The target is an M23 family peptidase from Brumimicrobium: MRIITFLSFYLIIFTGFAQQDSLIEVNIEDSVLTTEFEEKKGRLIVPAKSYISLDVCCVEQYNQKLKENSFSTRNPKEEILKVTCKENTQAISVADGKVALVLKTEGAYTVVIKHGKYGAVYSNLESVSVKEGEDVNEKQDIGVVKTKNLNTVLNYELYFKGNKMKVANWIKID

The starting nanobody, numbered sequentially along its chain: QVQLVETGGGLVQPGGSLRLSCTASGFDFSTAIMTWYRQAPGKQRELVAVILSDPRITNYTDSVRGRFTISRDNTKNMVYLQMNSLKPEDTAVYYCNVLFRESWGQGTQVTVSS

The predicted pose of the binder on its target:
Amino acid sequence: MRIITFLSFYLIIFTGFAQQDSLIEVNIEDSVLTTEFEEKKGRLIVPAKSYISLDVCCVEQYNQKLKENSFSTRNPKEEILKVTCKENTQAISVADGKVALVLKTEGAYTVVIKHGKYGAVYSNLESVSVKEGEDVNEKQDIGVVKTKNLNTVLNYELYFKGNKMKVANWIKID
Amino acid sequence: QVQLVETGGGLVQPGGSLRLSCTASGFDFSTAIMTWYRQAPGKQRELVAVILSDPRITNYTDSVRGRFTISRDNTKNMVYLQMNSLKPEDTAVYYCNVLFRESWGQGTQVTVSS
């Protein structure tokens, strides 16, 4: 019987499976966050503090079904929520979670937030107010949405276990 | 059901180059966010590079920026890591992974020594 100390100095000696024991508190947190996120299906908040309009390109602009056998023509961006905002609008976390990544690609920031086994990608930010590894609360400011050519549009994507989800099934869009 | 197979590692002299490949299956690759991690002996696994579903959106850890390039081919379900100007400190086992899914392959060993 190995030391089963909760967290941190766990020795992963024989198996990657010790990873479960060494992170037992983290695994419980992931299960709670996953369950809490699933309960928000159909009523997830919009990921911006305020907005002018919402456009779910894959749902409203796309009349083709998500198809089982036309992979080569699938546009991955069709599952993107586009939130049109006023200049200087804050993007916000839609649920409790943890910041997994803060990426800066020329011109904009992308923030990735993990909600248990769910994940969210916030794109087109001009600044960020969170750090990698930071715990975040629902409605917490993530960063300022970038304005380009008088257009201020937050892009939001949702994932479950690495699979991109239909965001329209999660956010109530009037 | 997710399967990730890393190839392309080897022994190389400092200043040399290697191209790692990752063959992926069991998920919708074209929408996935793909990553490369590495783990040196006695160290924790660390993120090296990330590429979003839009292949123009990439990022790198500071120690490899400008030397490594991540790319993807959605028609082949493959992600690549081009490693140039290799240094002894790049010696590690390299893994690809799908963000938000912790499923690890065996990795591919990269050894940089004179």

Every structure here, and every gain, loss or tie, is computed rather than measured.

## Positions 53 and 100

With arginine in place of Ser53 and isoleucine in place of Phe100, is the nanobody predicted to bind worse? Yes, far worse. Arg53 forms a salt bridge with target Glu157 but sits near the like charge of Lys164. In CDR3, Ile100 keeps phenylalanine's packing against target Val112 and Gly119 but loses Tyr159. Either mutation could be responsible.

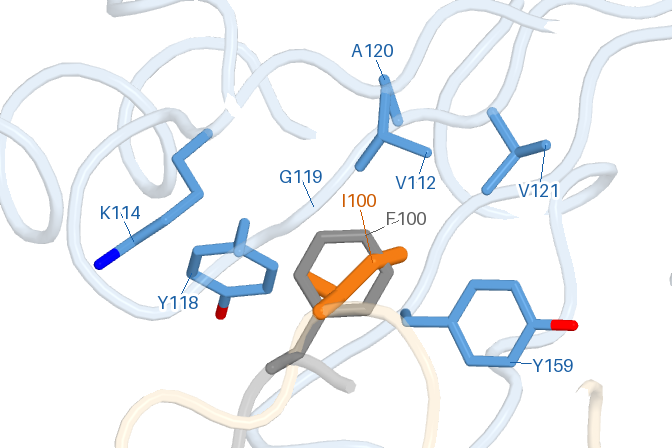
Isoleucine (orange) in place of Phe100 (gray), with target residues including Val112 and Tyr159 in blue. Each close-up shows one of several predicted models, with close polar atoms joined by dashes; the discussion ignores those that don't recur across predictions.

## Positions 28, 54 and 56

Leucine in place of Asp28, alanine in place of Asp54, glutamate in place of Arg56: gain, loss or wash? A predicted loss. The binder shifts, and the light contacts of Asp28 with target Asn163 and Arg56 with target Thr105 disappear. None of the new side chains finds a lasting partner.

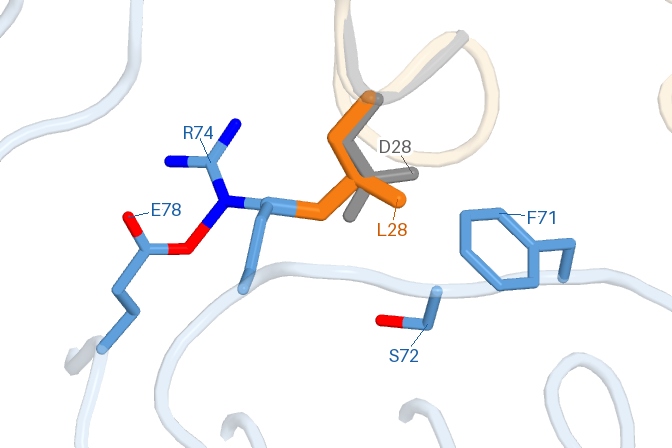
Leucine in place of Asp28 near target Arg74 and Glu78, with the old binder overlaid on the new pose.

## Position 50

Does isoleucine in place of Val50 push predicted affinity up or down? Neither, it seems. Valine grazes target Leu101 and Leu103, and the larger isoleucine rests against Leu103 without evident benefit. The starting design remains our baseline.

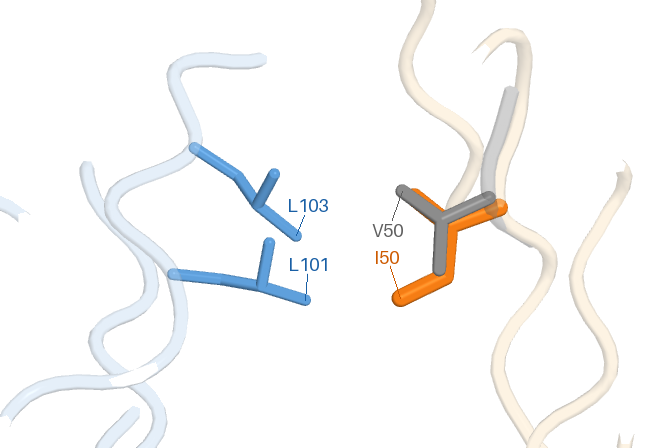
Isoleucine in place of Val50, beside target Leu101 and Leu103.

## Positions 52 and 59

Should we expect weaker binding with phenylalanine in place of Leu52 and histidine in place of Asn59? No, stronger. In CDR2, Phe52 lies against target Leu103, which leucine only brushed. His59 keeps its position's Leu103 contact and adds a hydrogen bond to the backbone of target Lys104. Either may help, and both enter the baseline.

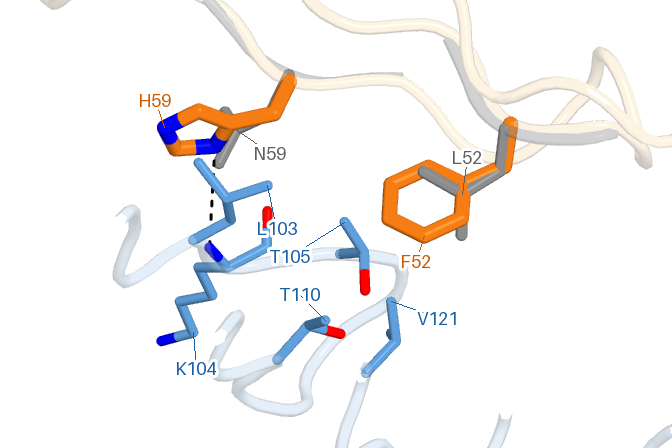
Phenylalanine and histidine in place of Leu52 and Asn59 near target Leu103 and Lys104, with the old binder overlaid on the new pose.

## Position 52

A quick check on glutamine in place of Phe52: gain, loss or wash? A computed gain, and our new baseline. Glutamine gives up the packing against target Leu103 and merely grazes Glu157. The binder also shifts, but these contacts do not explain the improvement.

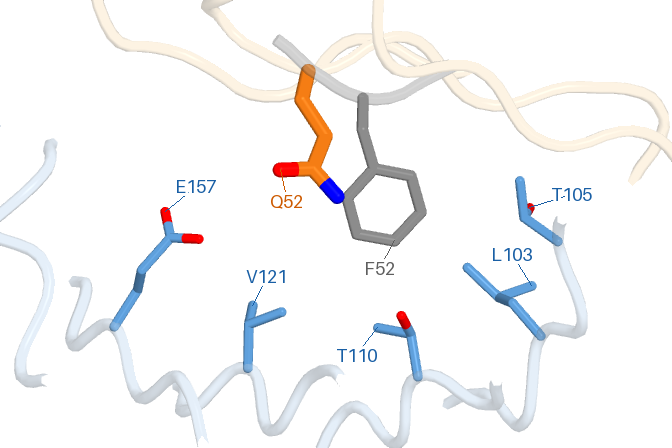
Glutamine in place of Phe52, near target Leu103 and Glu157.

## Positions 28, 59 and 99

Which way does predicted affinity move with isoleucine in place of Asp28, asparagine in place of His59 and tyrosine in place of Leu99? Far down. In the baseline, His59 rests on target Leu103 and Leu99 on target Val112, whereas this variant cannot be placed reliably. Tyrosine may be too bulky, but that is a guess.

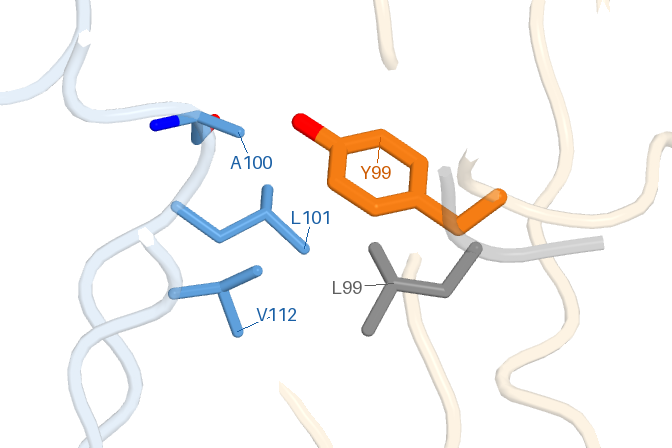
Tyrosine in place of Leu99, with target Leu101 and Val112.

## Position 100

Will arginine in place of Phe100 weaken predicted binding? Yes, greatly. Phenylalanine nestles among target Val112, Gly119, Ala120, Val121 and Tyr159. With arginine, no dependable binding arrangement emerges. This largely nonpolar pocket probably cannot repay the cost of burying a charge.

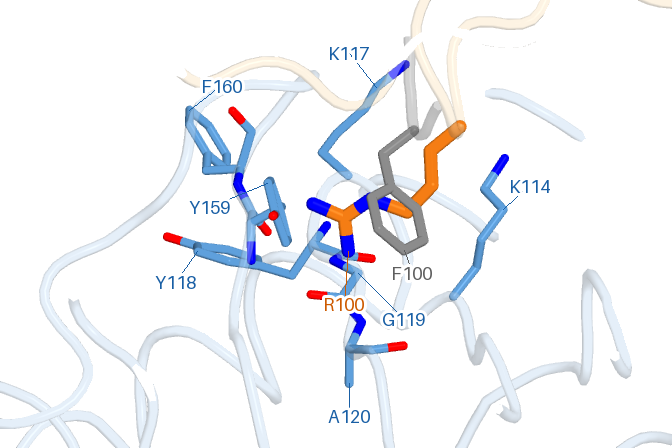
Arginine in place of Phe100, overlaid on the earlier pose near target Gly119 and Tyr159.

## Positions 30, 98 and 99

Take phenylalanine in place of Ser30, serine in place of Val98 and threonine in place of Leu99: gain, loss or wash? A large predicted loss. Positions 30 and 98 lose faint contacts with target Ser72 and Gly162. Thr99 meets target Leu101 instead of Val112, and binder Arg101 leaves target Lys161. A less hydrophobic CDR3 may be the trouble.

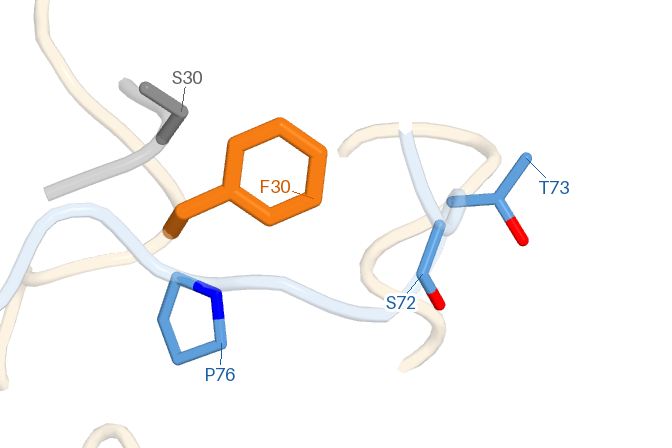
Phenylalanine in place of Ser30, near target Ser72 and Pro76.

## Positions 31, 50 and 56

Would you expect affinity to rise or fall with tryptophan in place of both Thr31 and Val50, and methionine in place of Arg56? It is predicted to fall steeply. Trp31 reaches target Glu78, and Trp50 spreads from target Leu103 onto Leu101, Thr110 and Val112, while Met56 loses target Lys65. The binder shifts, parting Leu99 from target Val112 and Arg101 from target Lys161. The added bulk may displace useful contacts.

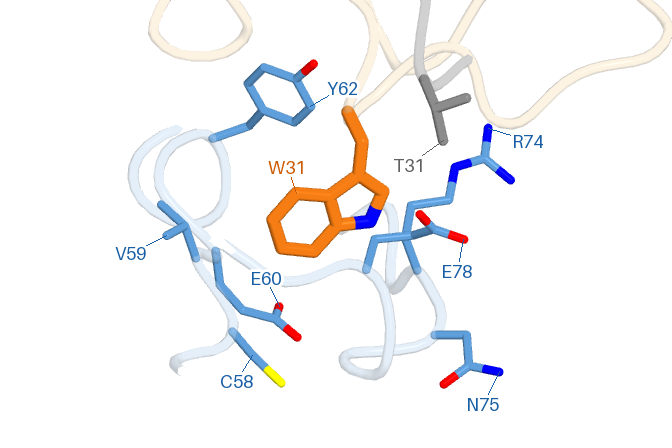
Tryptophan in place of Thr31, near target Tyr62 and Glu78.

## Positions 28 and 56

Is modelled binding worse with tyrosine in place of both Asp28 and Arg56? No, about equal. Tyr28 settles against target Pro76. Tyr56 only skims target Asn69, giving up both arginine's packing and its like-charge encounter with target Lys65. These effects may cancel, and the baseline stays.

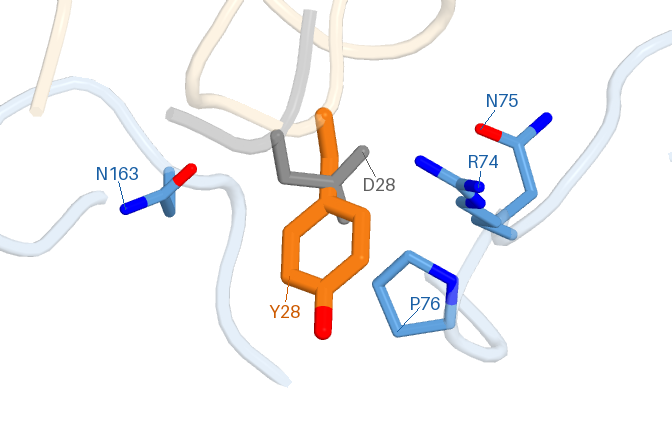
Tyrosine in place of Asp28, near target Pro76 and Asn163.

## Positions 52, 56 and 101

Now phenylalanine in place of Gln52, asparagine in place of Arg56 and tyrosine in place of Arg101: gain, loss or wash? A predicted gain, and all three carry forward. Phe52 covers target Leu103 and Val121, Asn56 removes the positive charge beside target Lys65, and Tyr101 touches target Lys161 more lightly than arginine did. In the shifted pose, binder Ile57 meets target Thr105 and Glu106, and binder Glu102 forms a salt bridge with target Lys117. Since glutamine earlier beat phenylalanine at 52, we cannot simply credit the ring.

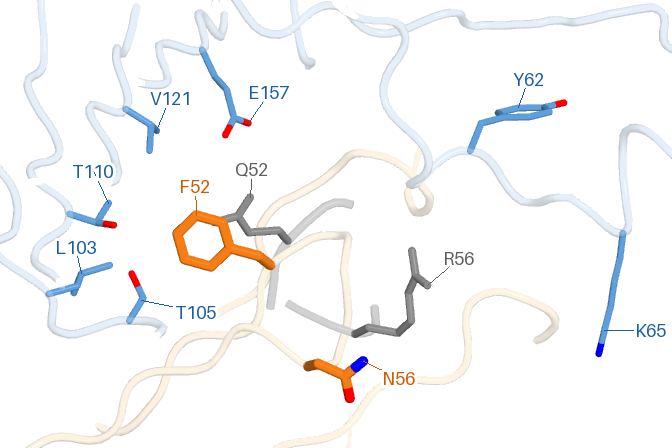
Phenylalanine and asparagine in place of Gln52 and Arg56, with target Lys65, Leu103 and Val121.

## Positions 50 and 99

Do glutamate in place of Val50 and methionine in place of Leu99 send computed affinity up or down? Sharply down. Met99 still meets target Val112, but Glu50 loses valine's packing against target Leu103, and binder Leu47 and Ile57 lose contacts too. A charge beside the target's leucines is the likelier culprit, though it is not tested alone.

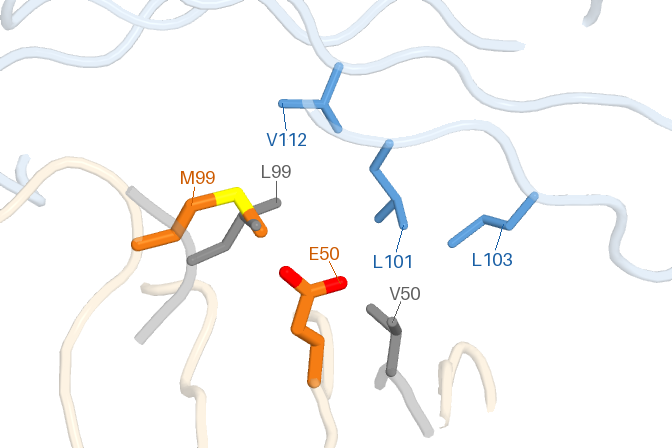
Glutamate and methionine in place of Val50 and Leu99, with target Leu101, Leu103 and Val112.

## Position 32

Is the variant with glutamine in place of Ala32 expected to bind worse? Yes, much worse. Glutamine hydrogen-bonds to the backbone of target Gly162, which alanine just brushed, and binder Phe27 joins it there. But binder Leu47 and Val50 lose target Leu101 and Leu103. The new bond apparently costs more valuable packing.

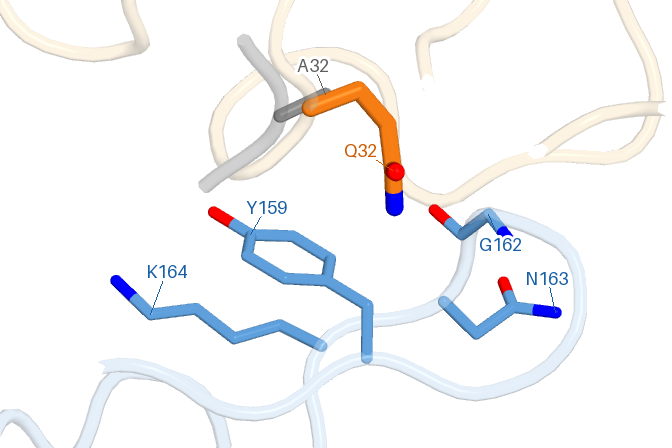
Glutamine in place of Ala32, near target Tyr159 and Gly162.

## Positions 30, 33 and 52

Gain, loss or wash for arginine in place of Ser30, asparagine in place of Ile33 and histidine in place of Phe52? A heavy predicted loss. Arg30 finds no stable partner, Asn33 loosens the contact with target Tyr159, and His52 abandons target Leu103 and Val121. Losing two hydrophobic contacts together plausibly explains it.

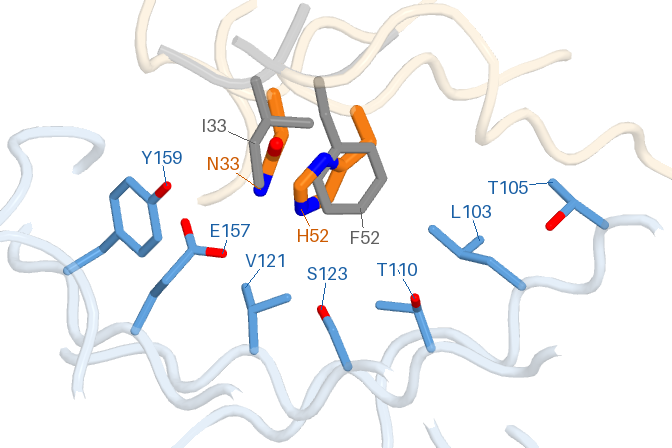
Asparagine and histidine in place of Ile33 and Phe52, with target Leu103, Val121 and Tyr159.

## Positions 28 and 53

Where would you say glutamate in place of Asp28 and proline in place of Ser53 take predicted affinity? A long way down. Glu28 grazes target Asn163 as aspartate did, and Pro53 newly brushes target Tyr159. The binder shifts, and its Val50, Ile57 and His59 each lose an interaction, perhaps because proline constrains the CDR2 backbone.

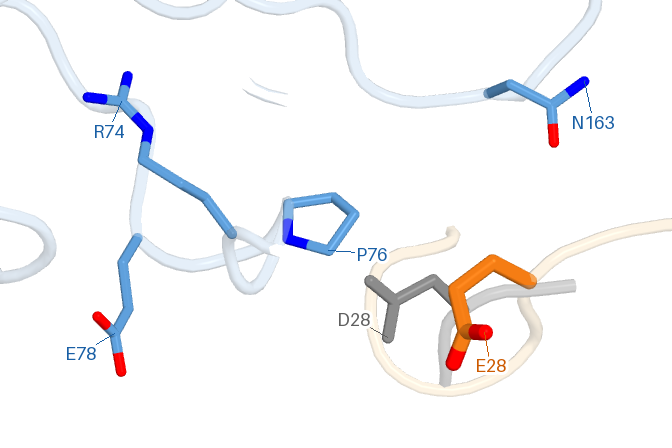
Glutamate in place of Asp28, near target Arg74 and Asn163.

## Position 28

Does tryptophan in place of Asp28 make predicted binding worse? No, about the same. A faint contact with target Asn163 becomes a backbone hydrogen bond, with no evident reward for the large ring. The baseline stands.

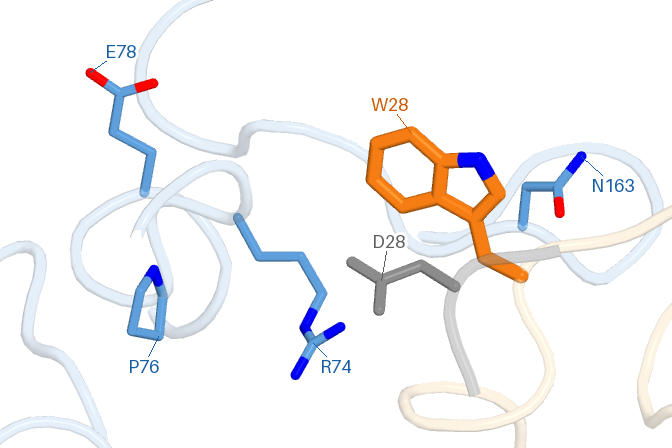
Tryptophan in place of Asp28, near target Pro76 and Asn163.

## What the target wants

The best design, predicted to bind far better than the start, has phenylalanine in place of Leu52, asparagine in place of Arg56, histidine in place of Asn59 and tyrosine in place of Arg101: QVQLVETGGGLVQPGGSLRLSCTASGFDFSTAIMTWYRQAPGKQRELVAVIFSDPNITHYTDSVRGRFTISRDNTKNMVYLQMNSLKPEDTAVYYCNVLFYESWGQGTQVTVSS

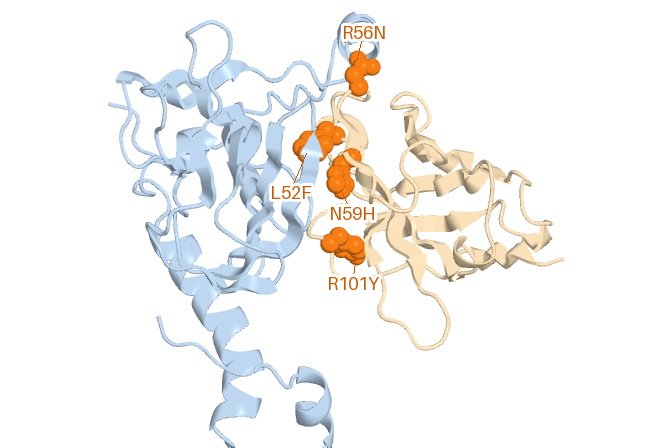
The final complex, with the target pale blue, the binder pale orange and the changed side chains as orange spheres.

The predictions favor a hydrophobic core, with binder Phe100 among target Val112, Gly119, Val121 and Tyr159, flanked by aliphatic Leu99 and Ile33. Binder Leu47, Val50 and Phe52 cover target Leu101 and Leu103, although glutamine also serves at 52 in another pose. Around this core, binder Ile57 rests on target Thr105 and Glu106, His59 hydrogen-bonds to the backbone of target Lys104, and Glu102 pairs with target Lys114 and Lys117.

Binder position 28 accepts aromatic rings without benefit. The predictions argue against arginine at 100 and glutamine at 32 and, less certainly because mutations come together, against charge or great bulk at 50, polar residues at 33 or 99, and proline at 53. Above all, they favor preserving the hydrophobic core over adding contacts at its expense.